Designing a minibinder against YjbR from Asticcacaulis

The site on the Asticcacaulis YjbR protein poses a mixed chemical problem. Its strands expose hydrophobic side chains and backbone groups, while the neighbouring loops are rich in arginine and lysine. A binder has to displace water from the nonpolar surface while leaving those charges either solvated or paired.

Target sequence: MVDSALVHELVAVLPGAINDSTPERLIFSVRGRGFAWTFMQRDTPKQKRWPNRDVLAVSCPLDHKELLIEAAPDIFFDDAHYRGYPAVLVRLPAISADELANLLARAHAMQLNKPLKPKRPRQ

The starting design was a helical minibinder of 74 residues: SLKRRIRRLYRKIMREVKELKKSGDKRLARRAKRDFKKFHRMLKRYHRGGDFDIKLMDMYYELEDNLGEYFDID

Modelled complex:
């Protein structure tokens, strides 16, 4: 069973990863770009969002996200807030450590290798 | 910039929330709902490139928390 401590271990080996996590929320980035973070869950429209420690959002390309959800919906899912965004929601109790390590490495590499976006000059 | 426009809209909605808490005005609630939907669309556009900005996401969550008593967020 994957827990927050194991996620910290898996991220610790990734070059340049920055850990901005709190006790309640995992937050990992590289080059100022987030690649994994705790899902903030809303159970009903009237309730406050809460950090669901069992669900990790992990950056991934949209086509890969769709394939993961189709292949293993007990592990991978989407949320209305995340529709169209290149990140997949992962049920940590359901995923193996090896699969999560691979997913995190791919998310890290995606953000590490992404071209810099030039700032718009002010005229 | 898009980020600056998102922040400006956030501040507008928070002012609307402040007045909503005082008055409960249904017309103001409808305006806040339209502005919140616009905020969400602009946030999605900003994040479409794969950049995650936790501060902007936390603004969205704060707006949800304040507006959820006035209309369904989903």
């Amino acid at each position: 069973m994957v827990d927050s401590a194991l996620v910290h271990e898996l991220v610790a080996v990734l070059p340049g990863a920055i850990n901005d996590s709190t006790p309640e929320r995992l937050i990992f980035s590289v080059r100022g770009r987030g690649f994994a973070w705790t899902f903030m869950q809303r159970d009903t429209p009237k309730q406050k969002r809460w950090p669901n420690r069992d669900v990790l959002a992990v950056s991934c390309p949209l086509d890969h996200k769709e394939l993961l959800i189709e292949a293993a919906p007990d592990i991978f899912f989407d949320d209305a807030h995340y529709r169209g965004y290149p990140a997949v929601l992962v049920r940590l109790p359901a995923i193996s450590a090896d699969e999560l390590a691979n997913l995190l490495a791919r998310a890290h590499a995606m953000q590490l290798n992404k071209p810099l976006k030039p700032k718009r000059p002010r005229q | 910039s898009l980020k600056r426009r998102i922040r400006r809209l956030y501040r507008k909605i928070m002012r609307e929330v402040k007045e909503l808490k005082k008055s409960g005005d249904k017309r103001l609630a409808r305006r806040a709902k339209r502005d919140f939907k616009k905020f969400h669309r602009m946030l999605k556009r900003y994040h479409r490139g794969g950049d995650f900005d936790i501060k902007l996401m936390d603004m969205y969550y704060e707006l949800e928390d304040n507006l959820g008593e006035y209309f369904d967020i989903d």

All structures and effects described here came from a structural model and are plausible predictions that have not been checked by experiment. Each mutant was made from, and compared with, the best design so far, called the incumbent.

1. R45K, in the binder's second helix, left predicted affinity about the same. Neither arginine nor lysine made a lasting contact with the target, and the positive charge was conserved. The starting design remained the incumbent.

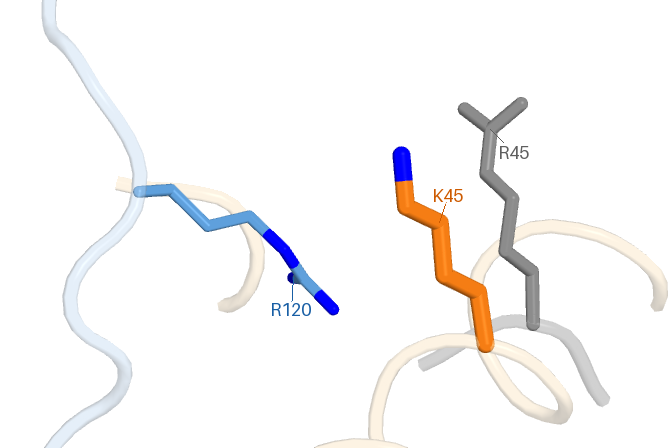
R45K is shown with target Arg120, with the old side chain in gray, the new one in orange and the target in blue. These views use one predicted model apiece and draw its polar contacts as dashes; the text goes by what most predictions agree on, which may be fewer bonds.

2. H40S, also in the second helix, made no appreciable difference to predicted affinity and was not kept. Binder His40 had rested against target His81, whereas the smaller serine found no regular partner. That contact appeared to be dispensable.

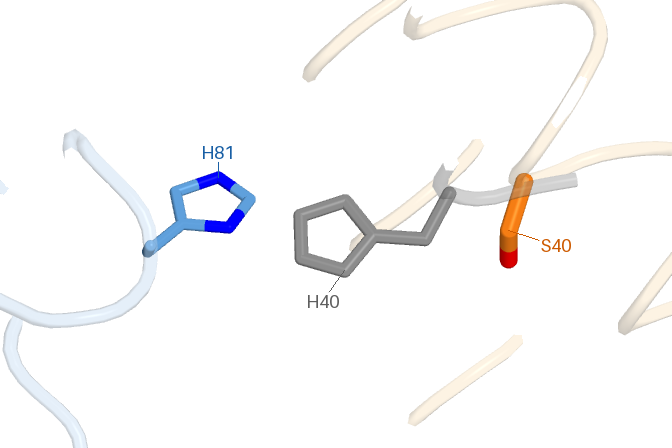
H40S is shown with target His81.

3. With N66E, in the third helix, the mutant was expected to be a much stronger binder, and it became the incumbent. Neither side chain engaged the target steadily, but contacts shifted elsewhere. Binder Phe52 gained a backbone-to-backbone hydrogen bond with target Gly34 and packing against Tyr85, while binder Met57 moved from target His81 to Trp37. The added negative charge may have suited this basic site or adjusted how the helix sat, although no direct contact explained the gain.

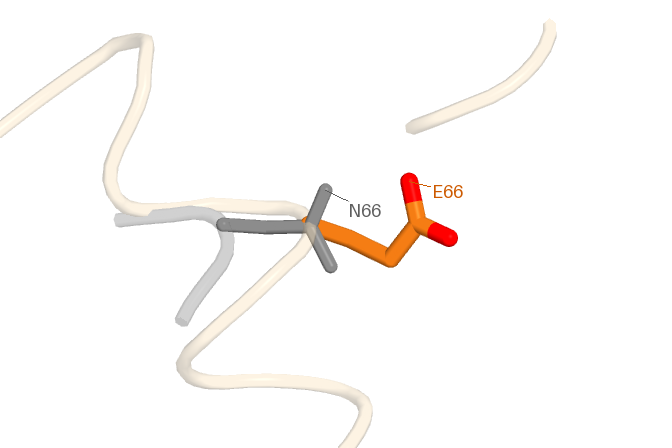
N66E is shown with no target residue close enough to be drawn.

4. I54A, near the start of the third helix, gave much lower predicted affinity and was discarded. Binder Ile54 had lain against Ile27 and Trp37 on the target's strands, and with alanine the binder could not be placed reliably. A methyl group was probably too small to cover this hydrophobic patch.

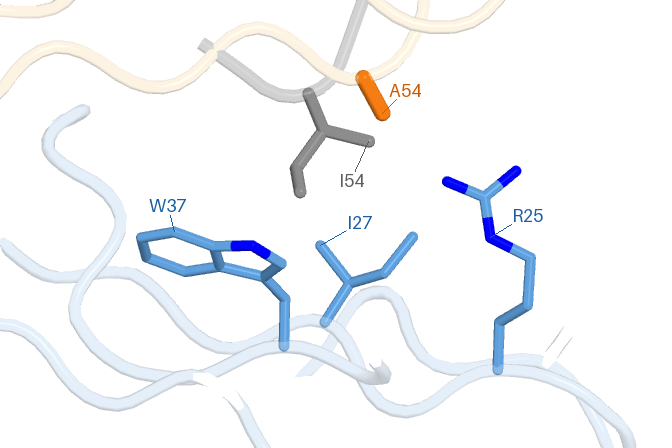
I54A is shown with target Arg25, Ile27 and Trp37.

5. S1M, at the amino terminus, was expected to make a much weaker binder and was dropped. Serine had only grazed target Arg120, and methionine held no contact. Elsewhere, binder Asp51 lost a salt bridge to target Lys114, and binder Phe52 and Met57 lost their packing on target Tyr85 and Trp37, respectively. The local contacts did not explain these distant losses.

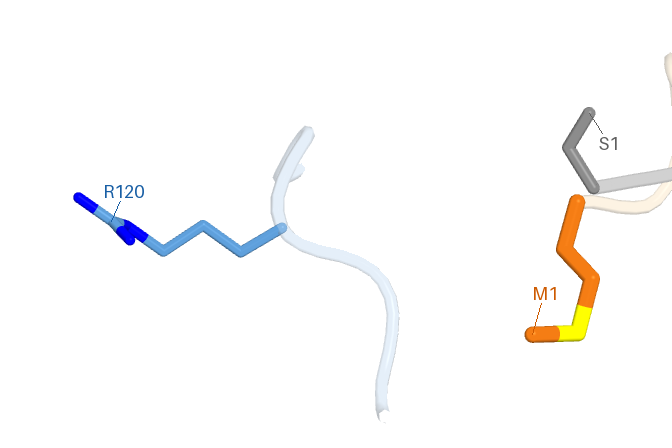
S1M is shown with target Arg120.

6. I54F raised predicted affinity and joined N66E in the incumbent. Phenylalanine kept the contacts that isoleucine had made with target Ile27 and Trp37, and also reached Phe28 and Gly34. Its broad, flat ring probably buried more of the strand surface, where a glycine leaves room for close approach.

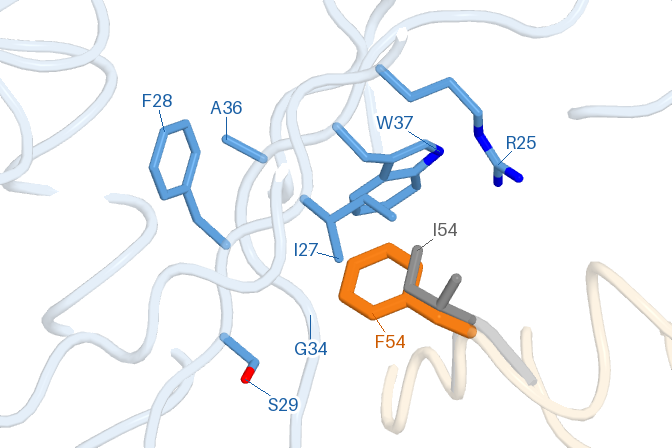
I54F is shown with target residues including Ile27, Phe28, Gly34 and Trp37.

7. Predicted affinity was essentially unchanged by G68S, late in the third helix. Glycine had brushed target Lys46, whereas serine formed a hydrogen bond with it involving the backbone, and binder Asp72 settled against target Pro45. An exposed hydrogen bond competes with water, which may explain the lack of benefit. The incumbent stayed as it was.

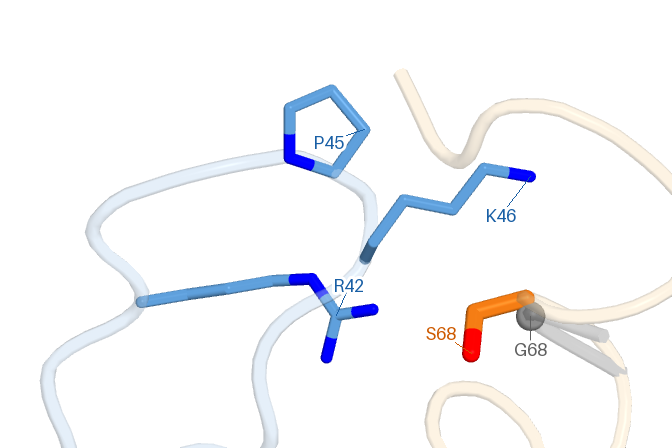
G68S is shown with target Arg42, Pro45 and Lys46.

8. G68Y, F71Y and I73Y, made together toward the binder's carboxyl end, lowered predicted affinity sharply and were not retained. Binder Tyr68 lay along target Lys46, Gln47 and Lys48, and binder Tyr71 met target Pro45 and Lys46, where the old residues had only skimmed Lys46. However, binder Tyr73 lost the packing of Ile73 against target Arg42. Aromatic bulk on this polar loop may have been a poor exchange, but the cost could not be assigned to any one substitution.

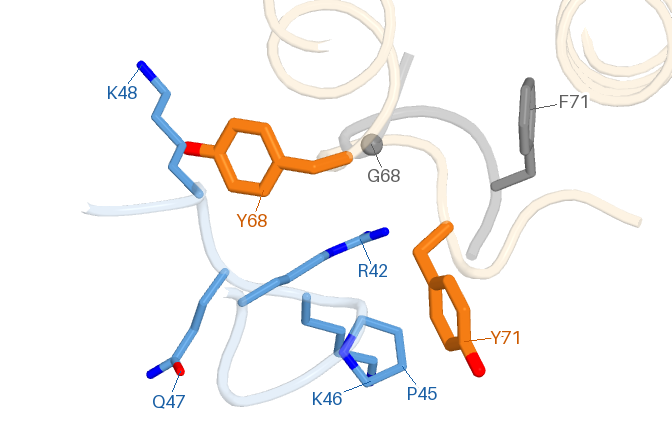
G68Y and F71Y are shown with target Arg42, Pro45, Lys46, Gln47 and Lys48.

9. The mutant carrying D58Y and D65E in the third helix and I73K in the tail was expected to be a far weaker binder, and it was set aside. In the incumbent, Asp58 formed a salt bridge with target Arg25, while Asp65 and Ile73 leaned on target Lys48 and Arg42, respectively. The mutant had no dependable bound arrangement. Removing an acid beside one arginine and adding a lysine beside another plausibly spoiled the charge match, though the effects were not separated.

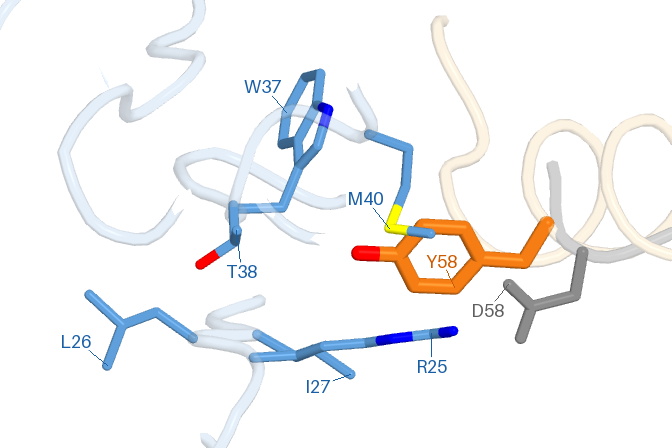
D58Y is shown with target residues including Arg25, Ile27, Trp37 and Met40.

10. F54H, M57Y and D58M, all in the third helix, gave far lower predicted affinity and were rejected. Binder Phe54 had covered the strand patch, Met57 had touched target Trp37, and Asp58 had paired with target Arg25. No convincing complex emerged after the change. A more polar ring, a bulkier neighbour and a missing charge could each have contributed.

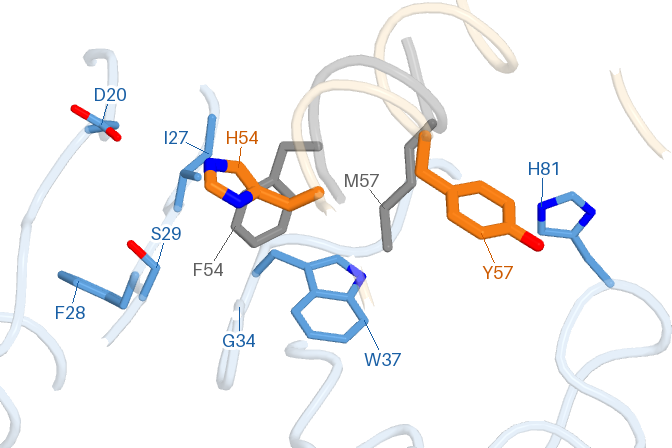
F54H and M57Y are shown with target residues including Ile27, Phe28, Trp37 and His81.

11. Y61H, in the middle of the third helix, was expected to yield a much weaker binder, so tyrosine stayed. Binder Tyr61 had packed against target Met40 and Arg49, and with histidine the binder's placement became uncertain. The larger tyrosine ring probably offered a better surface for the methionine and the arginine than the more polar imidazole did.

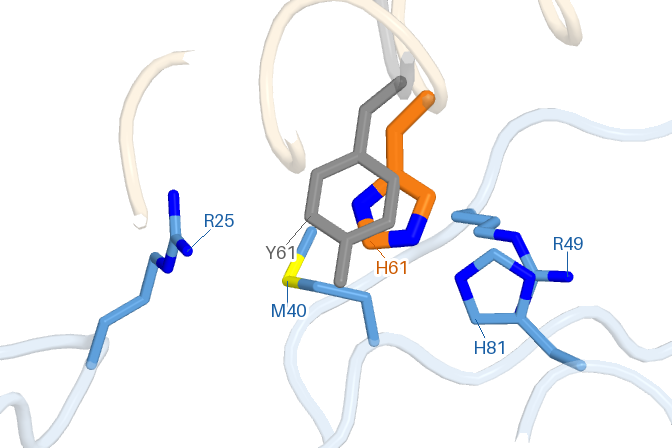
Y61H is shown with target Arg25, Met40, Arg49 and His81.

12. K38R, in the second helix, was neutral for predicted affinity and was not carried forward. One positive side chain replaced another, and neither had a persistent partner on the target.

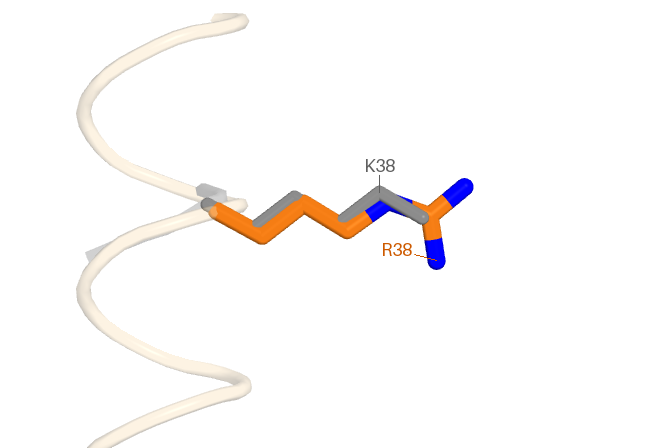
K38R is shown with no target residue near enough to be drawn.

13. Combining Y46L in the second helix with G68S and E69K in the third gave higher predicted affinity, and all three entered the incumbent. Binder Ser68 again formed its hydrogen bond with target Lys46, while positions 46 and 69 had no stable target contact before or after. Binder Asp51 lost its salt bridges to target Arg33 and Lys114, so these seemed inessential. Because G68S alone had been neutral, the gain probably needed at least one of the other substitutions, for reasons the contacts did not reveal.

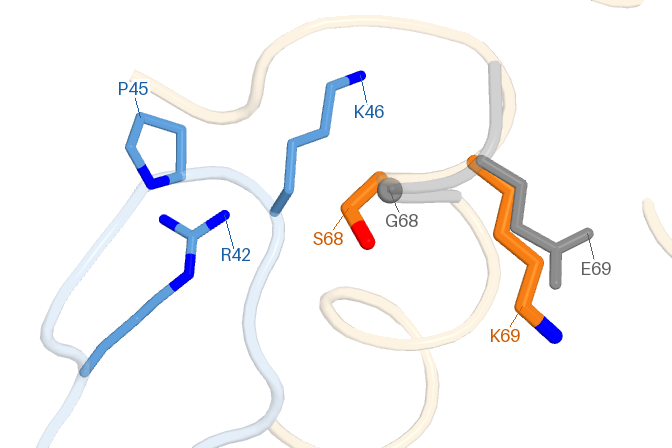
G68S and E69K are shown with target Arg42, Pro45 and Lys46.

14. The F71M mutant, altered in the tail, was expected to bind about as well as the incumbent and did not replace it. Methionine turned a glancing contact with target Lys46 into a backbone hydrogen bond. Target Arg42 gained a salt bridge with binder Asp74 but lost its packing with binder Ile73, so the changes may have offset one another.

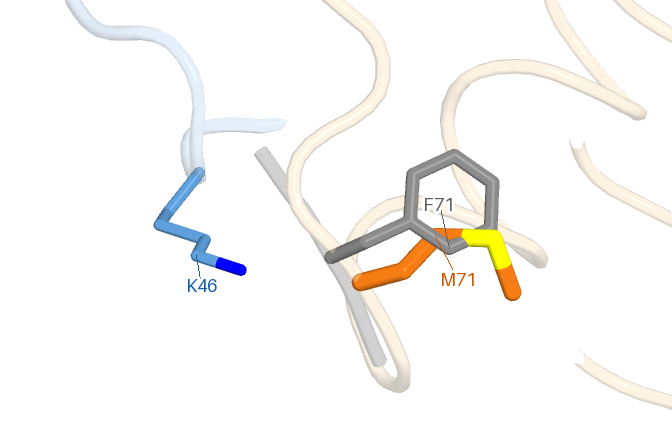
F71M is shown with target Lys46.

15. Predicted affinity fell steeply with F54S, which was discarded. The binder's ring had spanned target Ile27, Phe28, Gly34 and Trp37, and the serine mutant could not be positioned with any certainty. Like alanine, this small side chain presumably left the patch uncovered.

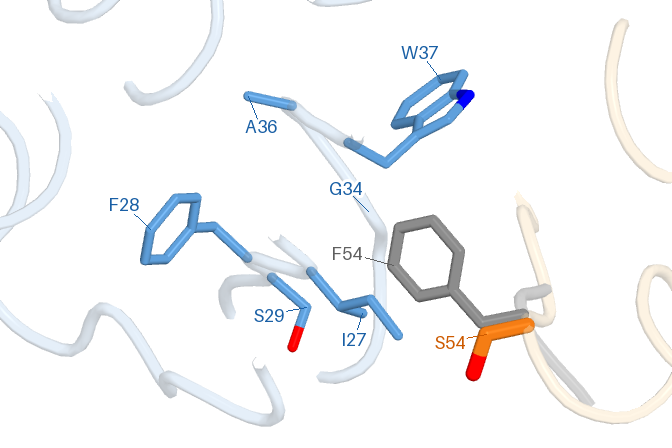
F54S is shown with target residues including Ile27, Phe28, Gly34 and Trp37.

16. F54V was expected to give a much weaker binder, and phenylalanine was retained. Valine still reached target Trp37 but none of the ring's other partners. Binder Tyr61 gained contact with target His81, but binder Arg48 left target Tyr85, and binder Gly49 and Gly50 lost their backbone hydrogen bonds to target Lys114 and Gln111. Hydrophobicity alone was apparently not enough: position 54 also seemed to need reach, with phenylalanine ahead of isoleucine and the smaller residues far behind.

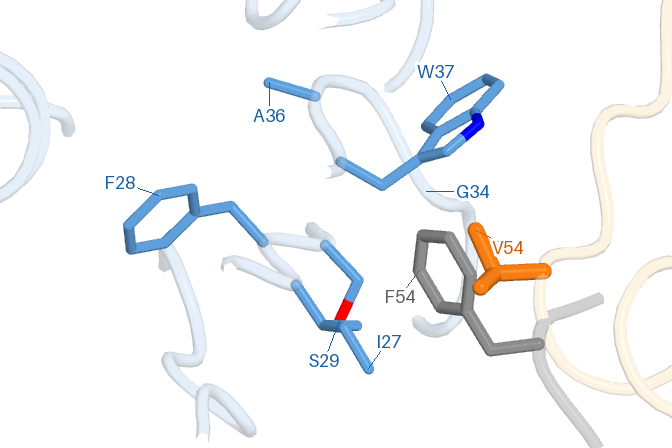
F54V is shown with target residues including Ile27, Phe28, Gly34 and Trp37.

17. R48M in the second helix, with Y61R and E64H in the third, gave much lower predicted affinity and left the incumbent in place. Binder Arg48 had rested on target Tyr85, Tyr61 on target Met40 and Arg49, and Glu64 had formed salt bridges with target Arg42 and Arg49. The mutant yielded no trustworthy complex. Adding a positive charge and removing a negative one beside these arginines was probably unfavorable, although no substitution was tested alone.

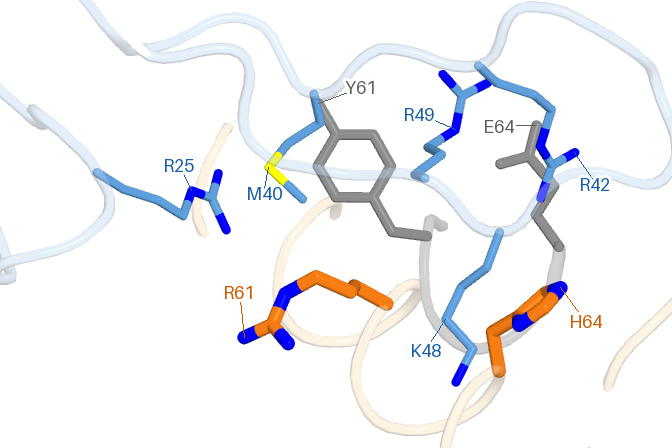
Y61R and E64H are shown with target Arg25, Met40, Arg42, Lys48 and Arg49.

The best design overall was mutant 13, which carried Y46L, I54F, N66E, G68S and E69K. Its interface was modelled with confidence, and it was expected to be a much stronger binder than the starting design.

Final sequence: SLKRRIRRLYRKIMREVKELKKSGDKRLARRAKRDFKKFHRMLKRLHRGGDFDFKLMDMYYELEDELSKYFDID

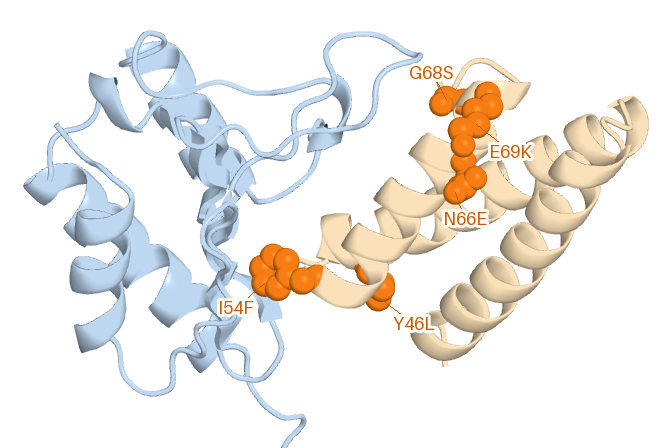
The final complex is shown with the target in pale blue, the binder in pale orange and the side chains that differ from the start as orange spheres.

Against this target, the predictions favored an aromatic core flanked by acids. Binder position 54 did best with a large hydrophobic ring over target Ile27, Phe28, Gly34 and Trp37, and position 61 with tyrosine against target Met40 and Arg49. Binder Phe52, which was never varied, hydrogen-bonded to the backbone of target Gly34 and nestled against Trp37, Ser59 and Tyr85 through Ala87. Binder Met57 also covered Trp37, while the binder's second helix met target Tyr85.

Around this core, the favored designs paired binder Asp58 with target Arg25 and binder Glu64 with target Arg42 and Arg49, although these acids were only replaced in combinations. The predictions also favored glutamate at binder position 66 and the set of Leu46, Ser68 and Lys69, without a clear explanation from direct contacts. They disfavored small side chains at 54, histidine at 61, methionine at the amino terminus, the group of tyrosines at 68, 71 and 73, and combinations that removed acids facing the target's arginines.